The target is a PqqD family protein from Sphingomonadaceae.

Target sequence: MAGSQAIGCTMPLTLGSPVEGASRPSFHASLDGQAAIVELDSGAVFRLAKQATPGEIAEVLQSKREEIEDAATRLAGDGFITHRDGGVEILITALDL

Starting antibody Fv, numbered sequentially along each chain (H: marks heavy, L: light, and target residues have no prefix): VH: EVQLVQSGAEVKKPGSSVKVSCKASGYTFNNYIISWVRQAPGQGLEWMGEIIPLLGTAYYAQKFQGRVTITADESTSTAYMELSSLRSEDTAVYYCARLLLDEDDDTDYWGQGTLVTVSS VL: NFMLTQPHSVSESPGKTVTISCTRSSGKIRPKDFQWYQQRPGSAPTTVIYRDNKRPSGVPDRFSGSIDSSSNSASLTISGLKTEDEADYYCQSLDRPHSDKVFGGGTKLTVL

Computed backbone of the complex, before any changes:
Amino acid sequence: MAGSQAIGCTMPLTLGSPVEGASRPSFHASLDGQAAIVELDSGAVFRLAKQATPGEIAEVLQSKREEIEDAATRLAGDGFITHRDGGVEILITALDL
Amino acid sequence: EVQLVQSGAEVKKPGSSVKVSCKASGYTFNNYIISWVRQAPGQGLEWMGEIIPLLGTAYYAQKFQGRVTITADESTSTAYMELSSLRSEDTAVYYCARLLLDEDDDTDYWGQGTLVTVSS
Amino acid sequence: NFMLTQPHSVSESPGKTVTISCTRSSGKIRPKDFQWYQQRPGSAPTTVIYRDNKRPSGVPDRFSGSIDSSSNSASLTISGLKTEDEADYYCQSLDRPHSDKVFGGGTKLTVL
């Protein structure tokens, strides 16, 4: 059965640079060639960076890029994508990590 | 042991503001998110928002955007929720909580609740 | 936005089993997105199930949770009912586009 093969497989997602000036910590990304934004909610930020000081948060999140990319890839594959002007948004919560 | 202790009940007039405090003890305050949930009499639970003390950044439910301000003071391990432009439908018990975040947490912790009554 | 619909009340005898449903009105449910809270009269809520089917420390194994994608719903099951289980029960999930936590309307469980 070839029905939802793409949905049941890893969708290609490549995490890019941090989004400057975002209200939530966010990363540019490419999802199957389409522009995307990967956002972290407060729980995700806290889980990834709870040992950091406020000034260190961005740097610590960059050190966790693999975890963020893996979570975003799973969410995209499960269809948890929001369409917005200019592309796709994916929200990561603590429960997704 | 983890405790969240809230300020006492308040009676307010419509159009005024209320600020509820939530003092945390028994854990490192910056290491956990504080959420605010309210419950009108005889009604269900309603999430208002939360704060990451580490970032000093708060996030609010759409319904409350513009009326609620959530803050935290690390030096006193205290979170605050301020709700402005009060109406009678804002009469509720207001809870602060440290909610479960991952599968290795033991449980959630809730304050005792603060009754806010809005009446003319 | 979506709603989570629960029955207003359920009742059952001590020793029996009850199941409380929680149906999402729009948008597909996702595994690990559902929590269940118990609230006894005059008390703050506490979590009895998180991530669909997991129990926090101290919650007895007679509490269980499940999801059913075909009915777009979550369920809380309490077996071996005890009078102490009499409480209000709320399901909760995430409105991901708005990053809002959404509670169901609540179910009053009576143990008779």
């Amino acid at each position: 059965m070839a029905g939802s093969q793409a949905i049941g497989c890893t969708m290609p997602l490549t995490l890019g640079s941090p989004v400057e000036g975002a209200s939530r910590p966010s990363f540019h990304a490419s999802l199957d060639g389409q522009a995307a934004i990967v956002e972290l909610d407060s729980g995700a930020v806290f889980r990834l960076a709870k040992q950091a000081t406020p000034g260190e948060i961005a740097e610590v999140l960059q050190s966790k890029r693999e975890e963020i990319e893996d979570a975003a890839t799973r969410l995209a594959g499960d269809g948890f994508i929001t369409h917005r002007d200019g592309g796709v948004e994916i929200l990561i919560t603590a429960l997704d990590l | 042991e983890v405790q969240l202790v809230q300020s006492g009940a308040e009676v307010k007039k419509p159009g005024s503001s209320v600020k509820v405090s939530c003092k945390a003890s028994g854990y490192t305050f910056n290491n956990y998110i504080i959420s605010w949930v309210r419950q009108a009499p005889g009604q269900g639970l309603e999430w208002m928002g939360e704060i990451i003390p580490l970032l000093g950044t708060a996030y609010y439910a759409q319904k409350f955007q513009g009326r609620v301000t959530i803050t935290a003071d690390e030096s006193t391990s205290t979170a605050y929720m301020e709700l402005s432009s009060l109406r009678s439908e804002d009469t509720a018990v207001y809870y602060c909580a440290r909610l479960l975040l991952d599968e290795d947490d033991d449980t959630d912790y809730w304050g005792q609740g603060t009754l806010v009554t809005v009446s003319s | 936005n979506f709603m989570l619909t629960q029955p207003h009340s359920v009742s059952e005898s001590p020793g029996k089993t009850v199941t409380i449903s929680c149906t999402r009105s729009s948008g597909k449910i996702r595994p690990k997105d559902f929590q269940w809270y118990q609230q006894r009269p005059g008390s703050a809520p506490t979590t009895v199930i998180y991530r669909d089917n997991k129990r926090p420390s101290g919650v007895p194994d007679r509490f269980s949770g499940s999801i059913d994608s075909s009915s777009n719903s979550a369920s809380l099951t309490i077996s071996g009912l005890k009078t102490e289980d009499e409480a209000d029960y709320y399901c909760q999930s995430l409105d991901r586009p708005h990053s809002d936590k959404v509670f169901g309307g609540g179910t009053k469980l009576t143990v008779l």

All structures and outcomes below are computed predictions that no experiment has verified.

## Candidate 1: L:Arg30

What does glycine in place of L:Arg30 do?

Result: Predicted binding is about the same. This CDR-L1 arginine lies against Leu75 and Phe80 and forms a salt bridge with Asp96, whereas glycine only grazes Phe80. Heavy-chain contacts with Phe46 and Arg47 are also lost, but L:Lys28 settles onto Phe80, perhaps compensating. The starting design remains the reference.

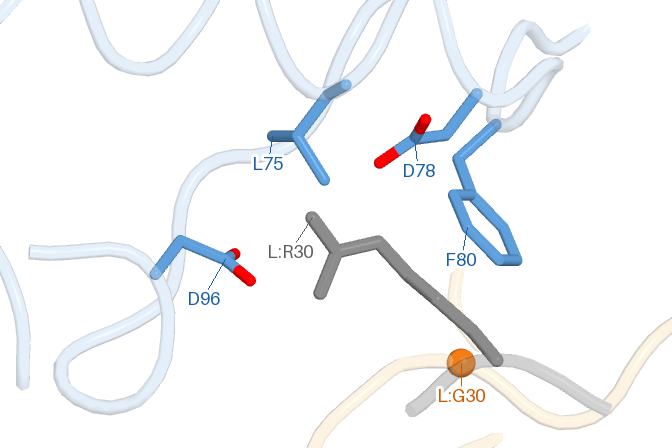
Glycine in place of L:Arg30 near Leu75, Phe80 and Asp96, with the old side chain gray, the new orange and target residues blue. These views use one predicted model apiece and draw its polar contacts as dashes; the text counts only contacts that most of the models share.

## Candidate 2: H:Asn30 and H:Asp102

What about phenylalanine in place of H:Asn30 and glutamine in place of H:Asp102?

Result: The candidate ties with the reference in the prediction and is set aside. In CDR-H1, phenylalanine brushes Ala52 and Pro54, where asparagine had no stable contact. In CDR-H3, neutral glutamine gives up the salt bridge to Arg47.

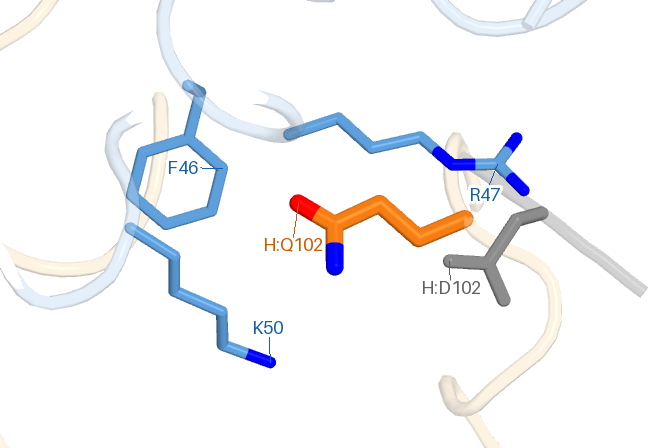
Glutamine in place of H:Asp102, with Phe46, Arg47 and Lys50.

## Candidate 3: H:Ile33 and L:Arg30

How do threonine in place of H:Ile33 and proline in place of L:Arg30 fare?

Result: This is a poorer predicted binder, and it is dropped. No reliable bound structure emerges. Smaller, polar threonine may cover Ser42 and Phe46 less well than isoleucine, or proline may distort CDR-L1.

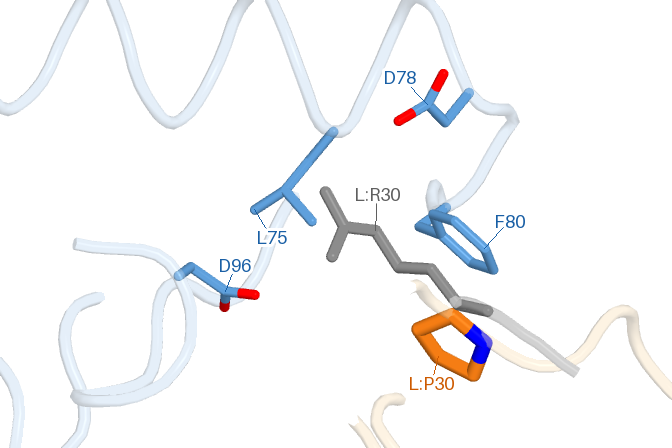
Proline in place of L:Arg30, with Leu75, Phe80 and Asp96.

## Candidate 4: L:Ile29

Does methionine in place of L:Ile29 matter?

Result: The prediction hardly moves, so isoleucine stays. Either side chain only skims Phe80. Neighboring L:Lys28 gains contact with that ring and a hydrogen bond to the Asp78 backbone, without evident benefit.

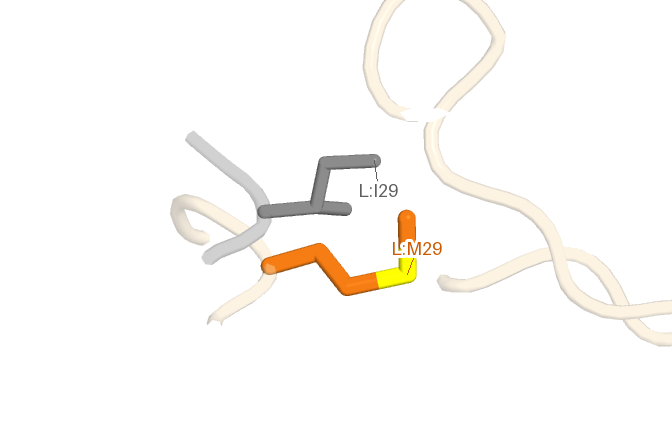
Methionine in place of L:Ile29, with no target residue close enough to draw.

## Candidate 5: H:Leu54 and L:Arg30

What follows from valine in place of H:Leu54 and leucine in place of L:Arg30?

Result: Predicted binding holds level, and the reference stands. In CDR-H2, leucine spans Thr53, Pro54 and Ile57, while the shorter valine reaches only Pro54. L:Leu30 keeps Phe80 but loses Leu75 and Asp96. The contacts do not explain why these losses cost so little.

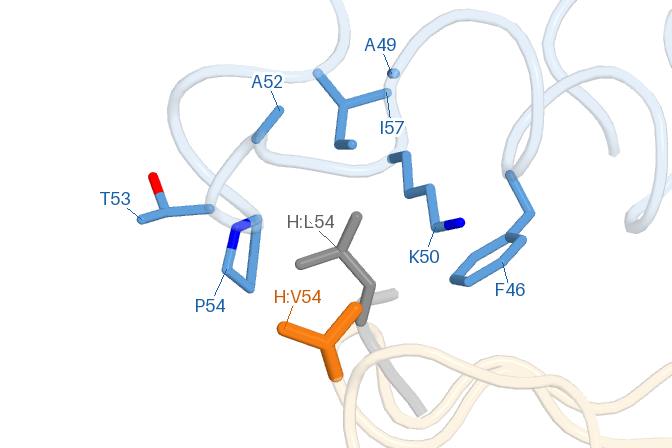
Valine in place of H:Leu54, with Thr53, Pro54 and Ile57.

## Candidate 6: H:Asn31 and L:Ser99

What happens with lysine in place of H:Asn31 and alanine in place of L:Ser99?

Result: The pair comes out ahead in the prediction and becomes the reference. In CDR-L3, serine only grazed Arg24 and Leu91, whereas alanine rests against Leu91, a suitably nonpolar partner. Lysine, like asparagine, skims Phe46 and Lys50, and now Gln51 too. The alanine's fit may explain the gain, but neither change is tested alone.

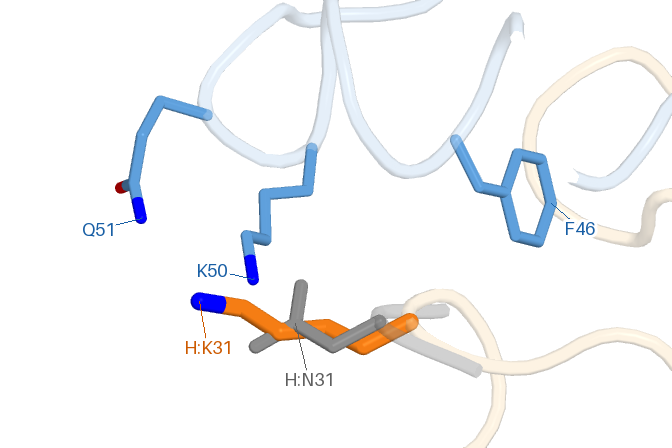
Lysine in place of H:Asn31, with Phe46, Lys50 and Gln51.

## Candidate 7: L:Arg30 and L:Pro31

How does CDR-L1 take tryptophan in place of L:Arg30 and tyrosine in place of L:Pro31?

Result: There is little predicted difference, and neither is kept. The reference's arginine now leans only on Phe80. Tryptophan adds Ile81, and tyrosine reaches Phe80 where proline had no lasting contact. Extra aromatic surface seems to offer little here.

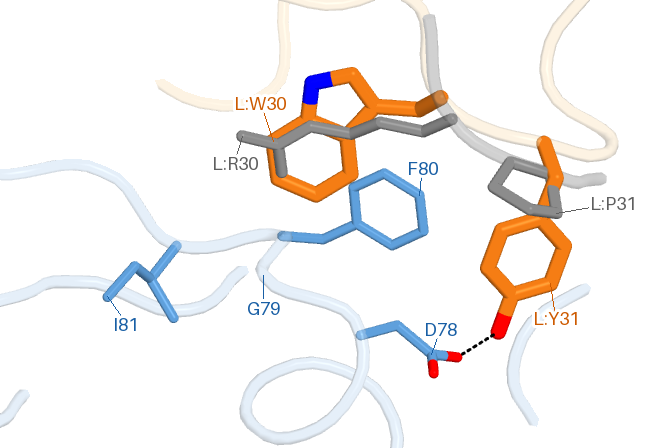
Tryptophan in place of L:Arg30 and tyrosine in place of L:Pro31, with Phe80 and Ile81.

## Candidate 8: H:Lys31

What does reversing a charge do, with aspartate in place of H:Lys31?

Result: The candidate draws level in the prediction, so lysine stays. Both residues lightly touch Phe46 and Lys50, though aspartate misses Gln51. Charge appears unimportant here, even beside the positive Lys50.

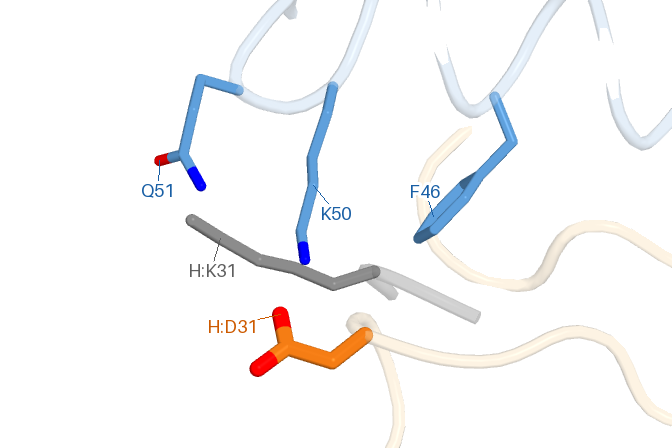
Aspartate in place of H:Lys31, with Phe46, Lys50 and Gln51.

## Candidate 9: L:Pro31 and L:Ala99

What about leucine in place of L:Pro31 and glutamate in place of L:Ala99?

Result: This is a far poorer predicted binder and is discarded. The complex is too uncertain to read contacts from. Proline had no stable partner, but alanine sat against Leu91, where a longer, charged side chain may fit badly. The new leucine could also be responsible.

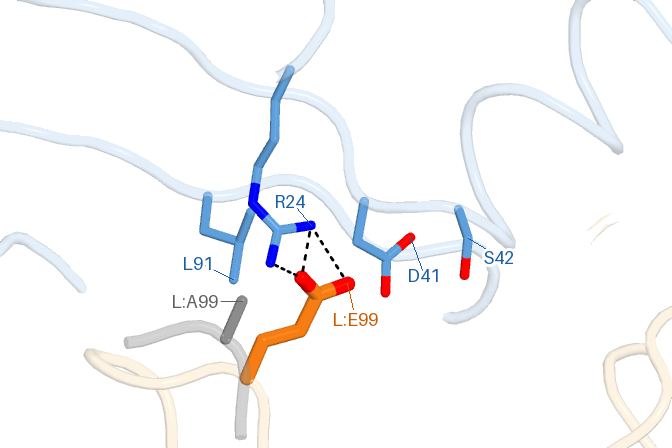
Glutamate in place of L:Ala99, with Arg24, Asp41 and Leu91.

## Candidate 10: L:Arg30 and L:Lys32

Do tyrosine in place of L:Arg30 and valine in place of L:Lys32 shift anything?

Result: Predicted binding is essentially unchanged, and the reference stays. Tyrosine takes over arginine's contact with Phe80, and valine sits against Leu95, which lysine only brushed. The added hydrophobic contact brings no net gain.

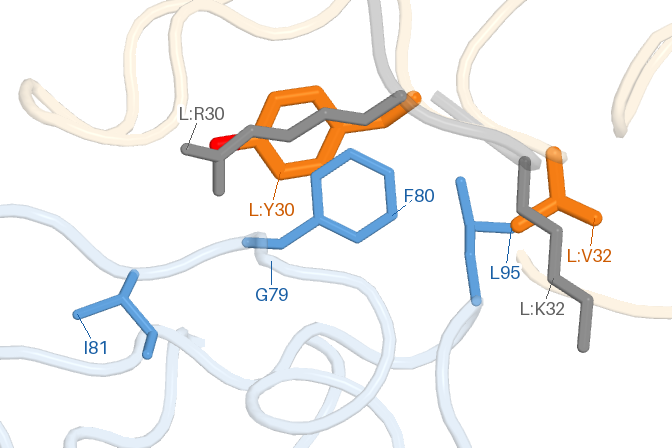
Tyrosine in place of L:Arg30 and valine in place of L:Lys32, with Phe80 and Leu95.

## Candidate 11: H:Asn30 and H:Leu55

How do threonine in place of H:Asn30 and lysine in place of H:Leu55 fare?

Result: Together they are predicted to impair binding, and both are dropped. Threonine loses a faint contact with Phe46. Lysine lies against Ile57 as leucine did, but a charge beside this hydrophobic residue may be costly. The effects cannot be separated.

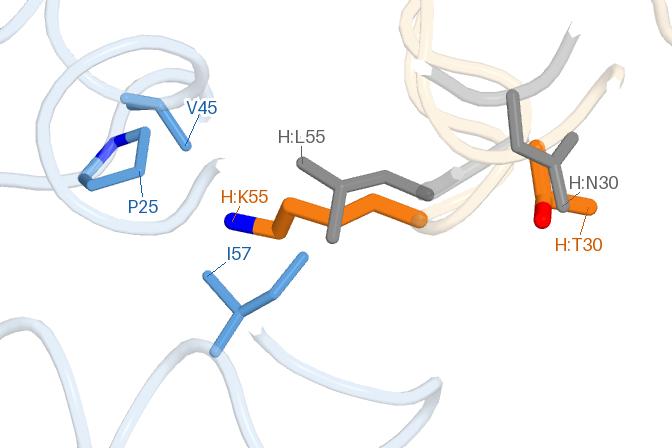
Lysine in place of H:Leu55 and threonine in place of H:Asn30, with Pro25, Val45 and Ile57.

## Candidate 12: H:Asp104

What does isoleucine in place of H:Asp104 do?

Result: It comes out neither ahead nor behind in the prediction, so aspartate stays. A CDR-H3 salt bridge to Lys50 gives way to a glancing contact. Water competes for charged groups, which may be why this bridge seems dispensable.

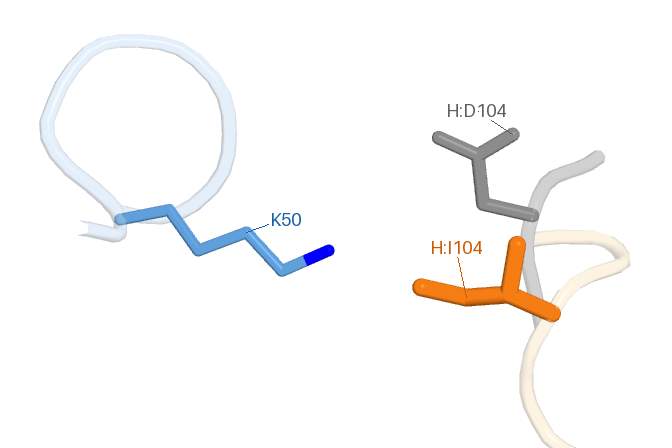
Isoleucine in place of H:Asp104, with Lys50.

## Candidate 13: L:Ala99

What happens with phenylalanine in place of L:Ala99?

Result: The candidate comes out behind in the prediction, and alanine is retained. Alanine fits against Leu91, while the phenylalanine variant cannot be placed reliably on the target. Both are nonpolar, so size is the likely problem.

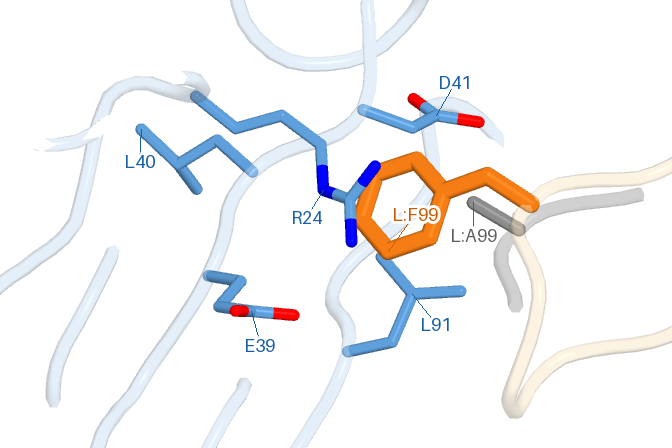
Phenylalanine in place of L:Ala99, with Arg24, Asp41 and Leu91.

## Candidate 14: H:Ile52 and L:Arg30

What follows from proline in place of H:Ile52 and glycine in place of L:Arg30?

Result: This is a better predicted binder and the new reference. Proline keeps isoleucine's contact with Ser42 and adds Phe46, while glycine largely lets go of Phe80. H:Leu55 meets Val45, and H:Lys31 and H:Tyr59 hydrogen-bond to the backbones of Lys50 and Ser23, respectively. Glycine alone was neutral earlier, hinting that proline helps by reshaping CDR-H2, though that comparison used a different reference.

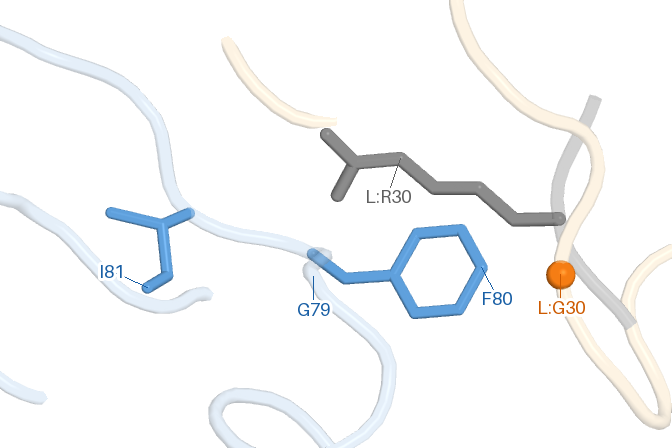
Glycine in place of L:Arg30, with Gly79, Phe80 and Ile81.

## Candidate 15: L:Asp100

Does threonine in place of L:Asp100 matter?

Result: The change is predicted to improve binding and joins the reference. Neither residue has a stable target contact at this CDR-L3 position, so contacts do not explain the gain. Removing the charge might act indirectly on the loop.

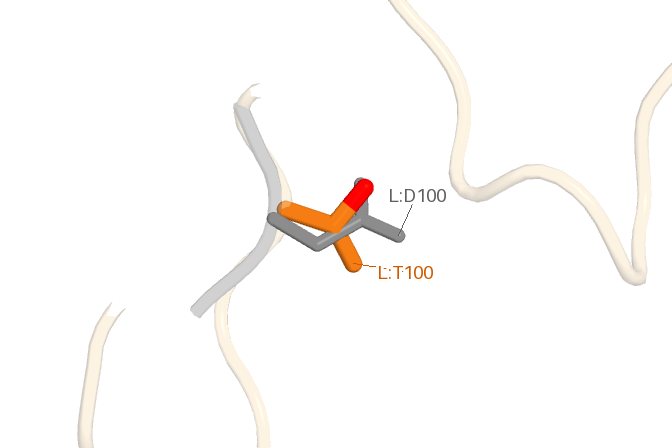
Threonine in place of L:Asp100, with no target residue close enough to draw.

## Candidate 16: H:Asn30 and H:Pro52

What about serine in place of H:Asn30 and leucine in place of H:Pro52?

Result: The pair comes out ahead in the prediction, and both are kept. Serine gives up a light touch on Phe46. Leucine retains Phe46 and trades Ser42 for Val45, plausibly a better hydrophobic match. H:Tyr32 and H:Asp102 replace H:Ile33 and H:Leu54 against Phe46, and H:Leu55 moves from Val45 to Pro25. Either change could drive this rearrangement.

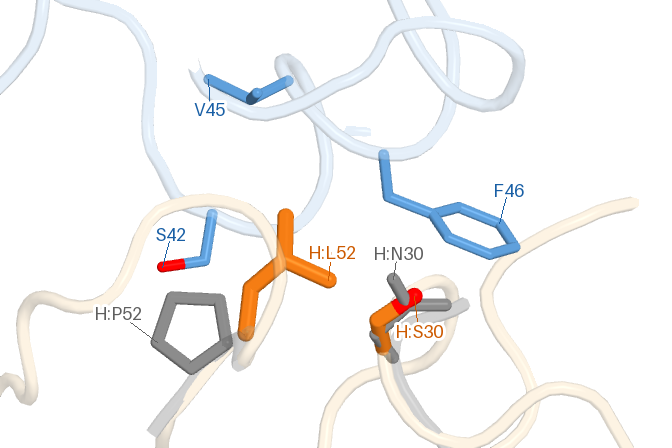
Leucine in place of H:Pro52 and serine in place of H:Asn30, with Ser42, Val45 and Phe46.

## What this target wants

Candidate 16 is the best design overall, and a far better predicted binder than the start, with a confidently modelled interface. It carries H:Ser30, H:Lys31, H:Leu52, L:Gly30, L:Ala99 and L:Thr100.

Final sequence: VH: EVQLVQSGAEVKKPGSSVKVSCKASGYTFSKYIISWVRQAPGQGLEWMGEILPLLGTAYYAQKFQGRVTITADESTSTAYMELSSLRSEDTAVYYCARLLLDEDDDTDYWGQGTLVTVSS VL: NFMLTQPHSVSESPGKTVTISCTRSSGKIGPKDFQWYQQRPGSAPTTVIYRDNKRPSGVPDRFSGSIDSSSNSASLTISGLKTEDEADYYCQSLDRPHATKVFGGGTKLTVL

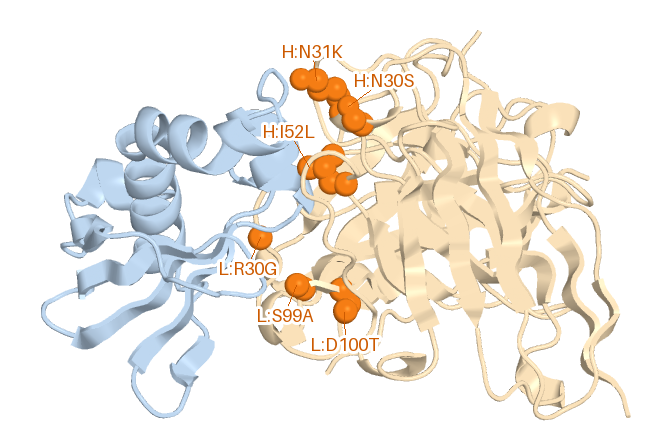
The final complex, with the target pale blue, the binder pale orange and side chains that differ from the start as orange spheres.

The predictions favor hydrophobic heavy-chain coverage around Phe46, supplied by H:Tyr32, H:Leu101 and H:Leu52, which also reaches Val45. H:Leu54 extends this surface to Thr53, Pro54 and Ile57, and H:Leu55 to Pro25. Polar contacts accompany it: H:Lys31 and H:Tyr59 hydrogen-bond to the target's backbone, and H:Asp102 pairs with Arg47 and Lys50, although earlier references tolerated replacing H:Lys31 or H:Asp102.

On the light chain, L:Lys28, L:Pro31 and L:Arg96 surround Phe80, and L:Arg96 supplies a positive partner for Asp96. The predictions favor a small, nonpolar residue at L:99 and neutral threonine over aspartate at L:100. L:30 needs no side chain, and extra hydrophobic contact from CDR-L1 earns nothing.

They argue against bulk at L:99. Less certainly, because these changes came in pairs, they also disfavor glutamate at L:99 with leucine at L:31, lysine at H:55 with threonine at H:30, and threonine at H:33 with proline at L:30.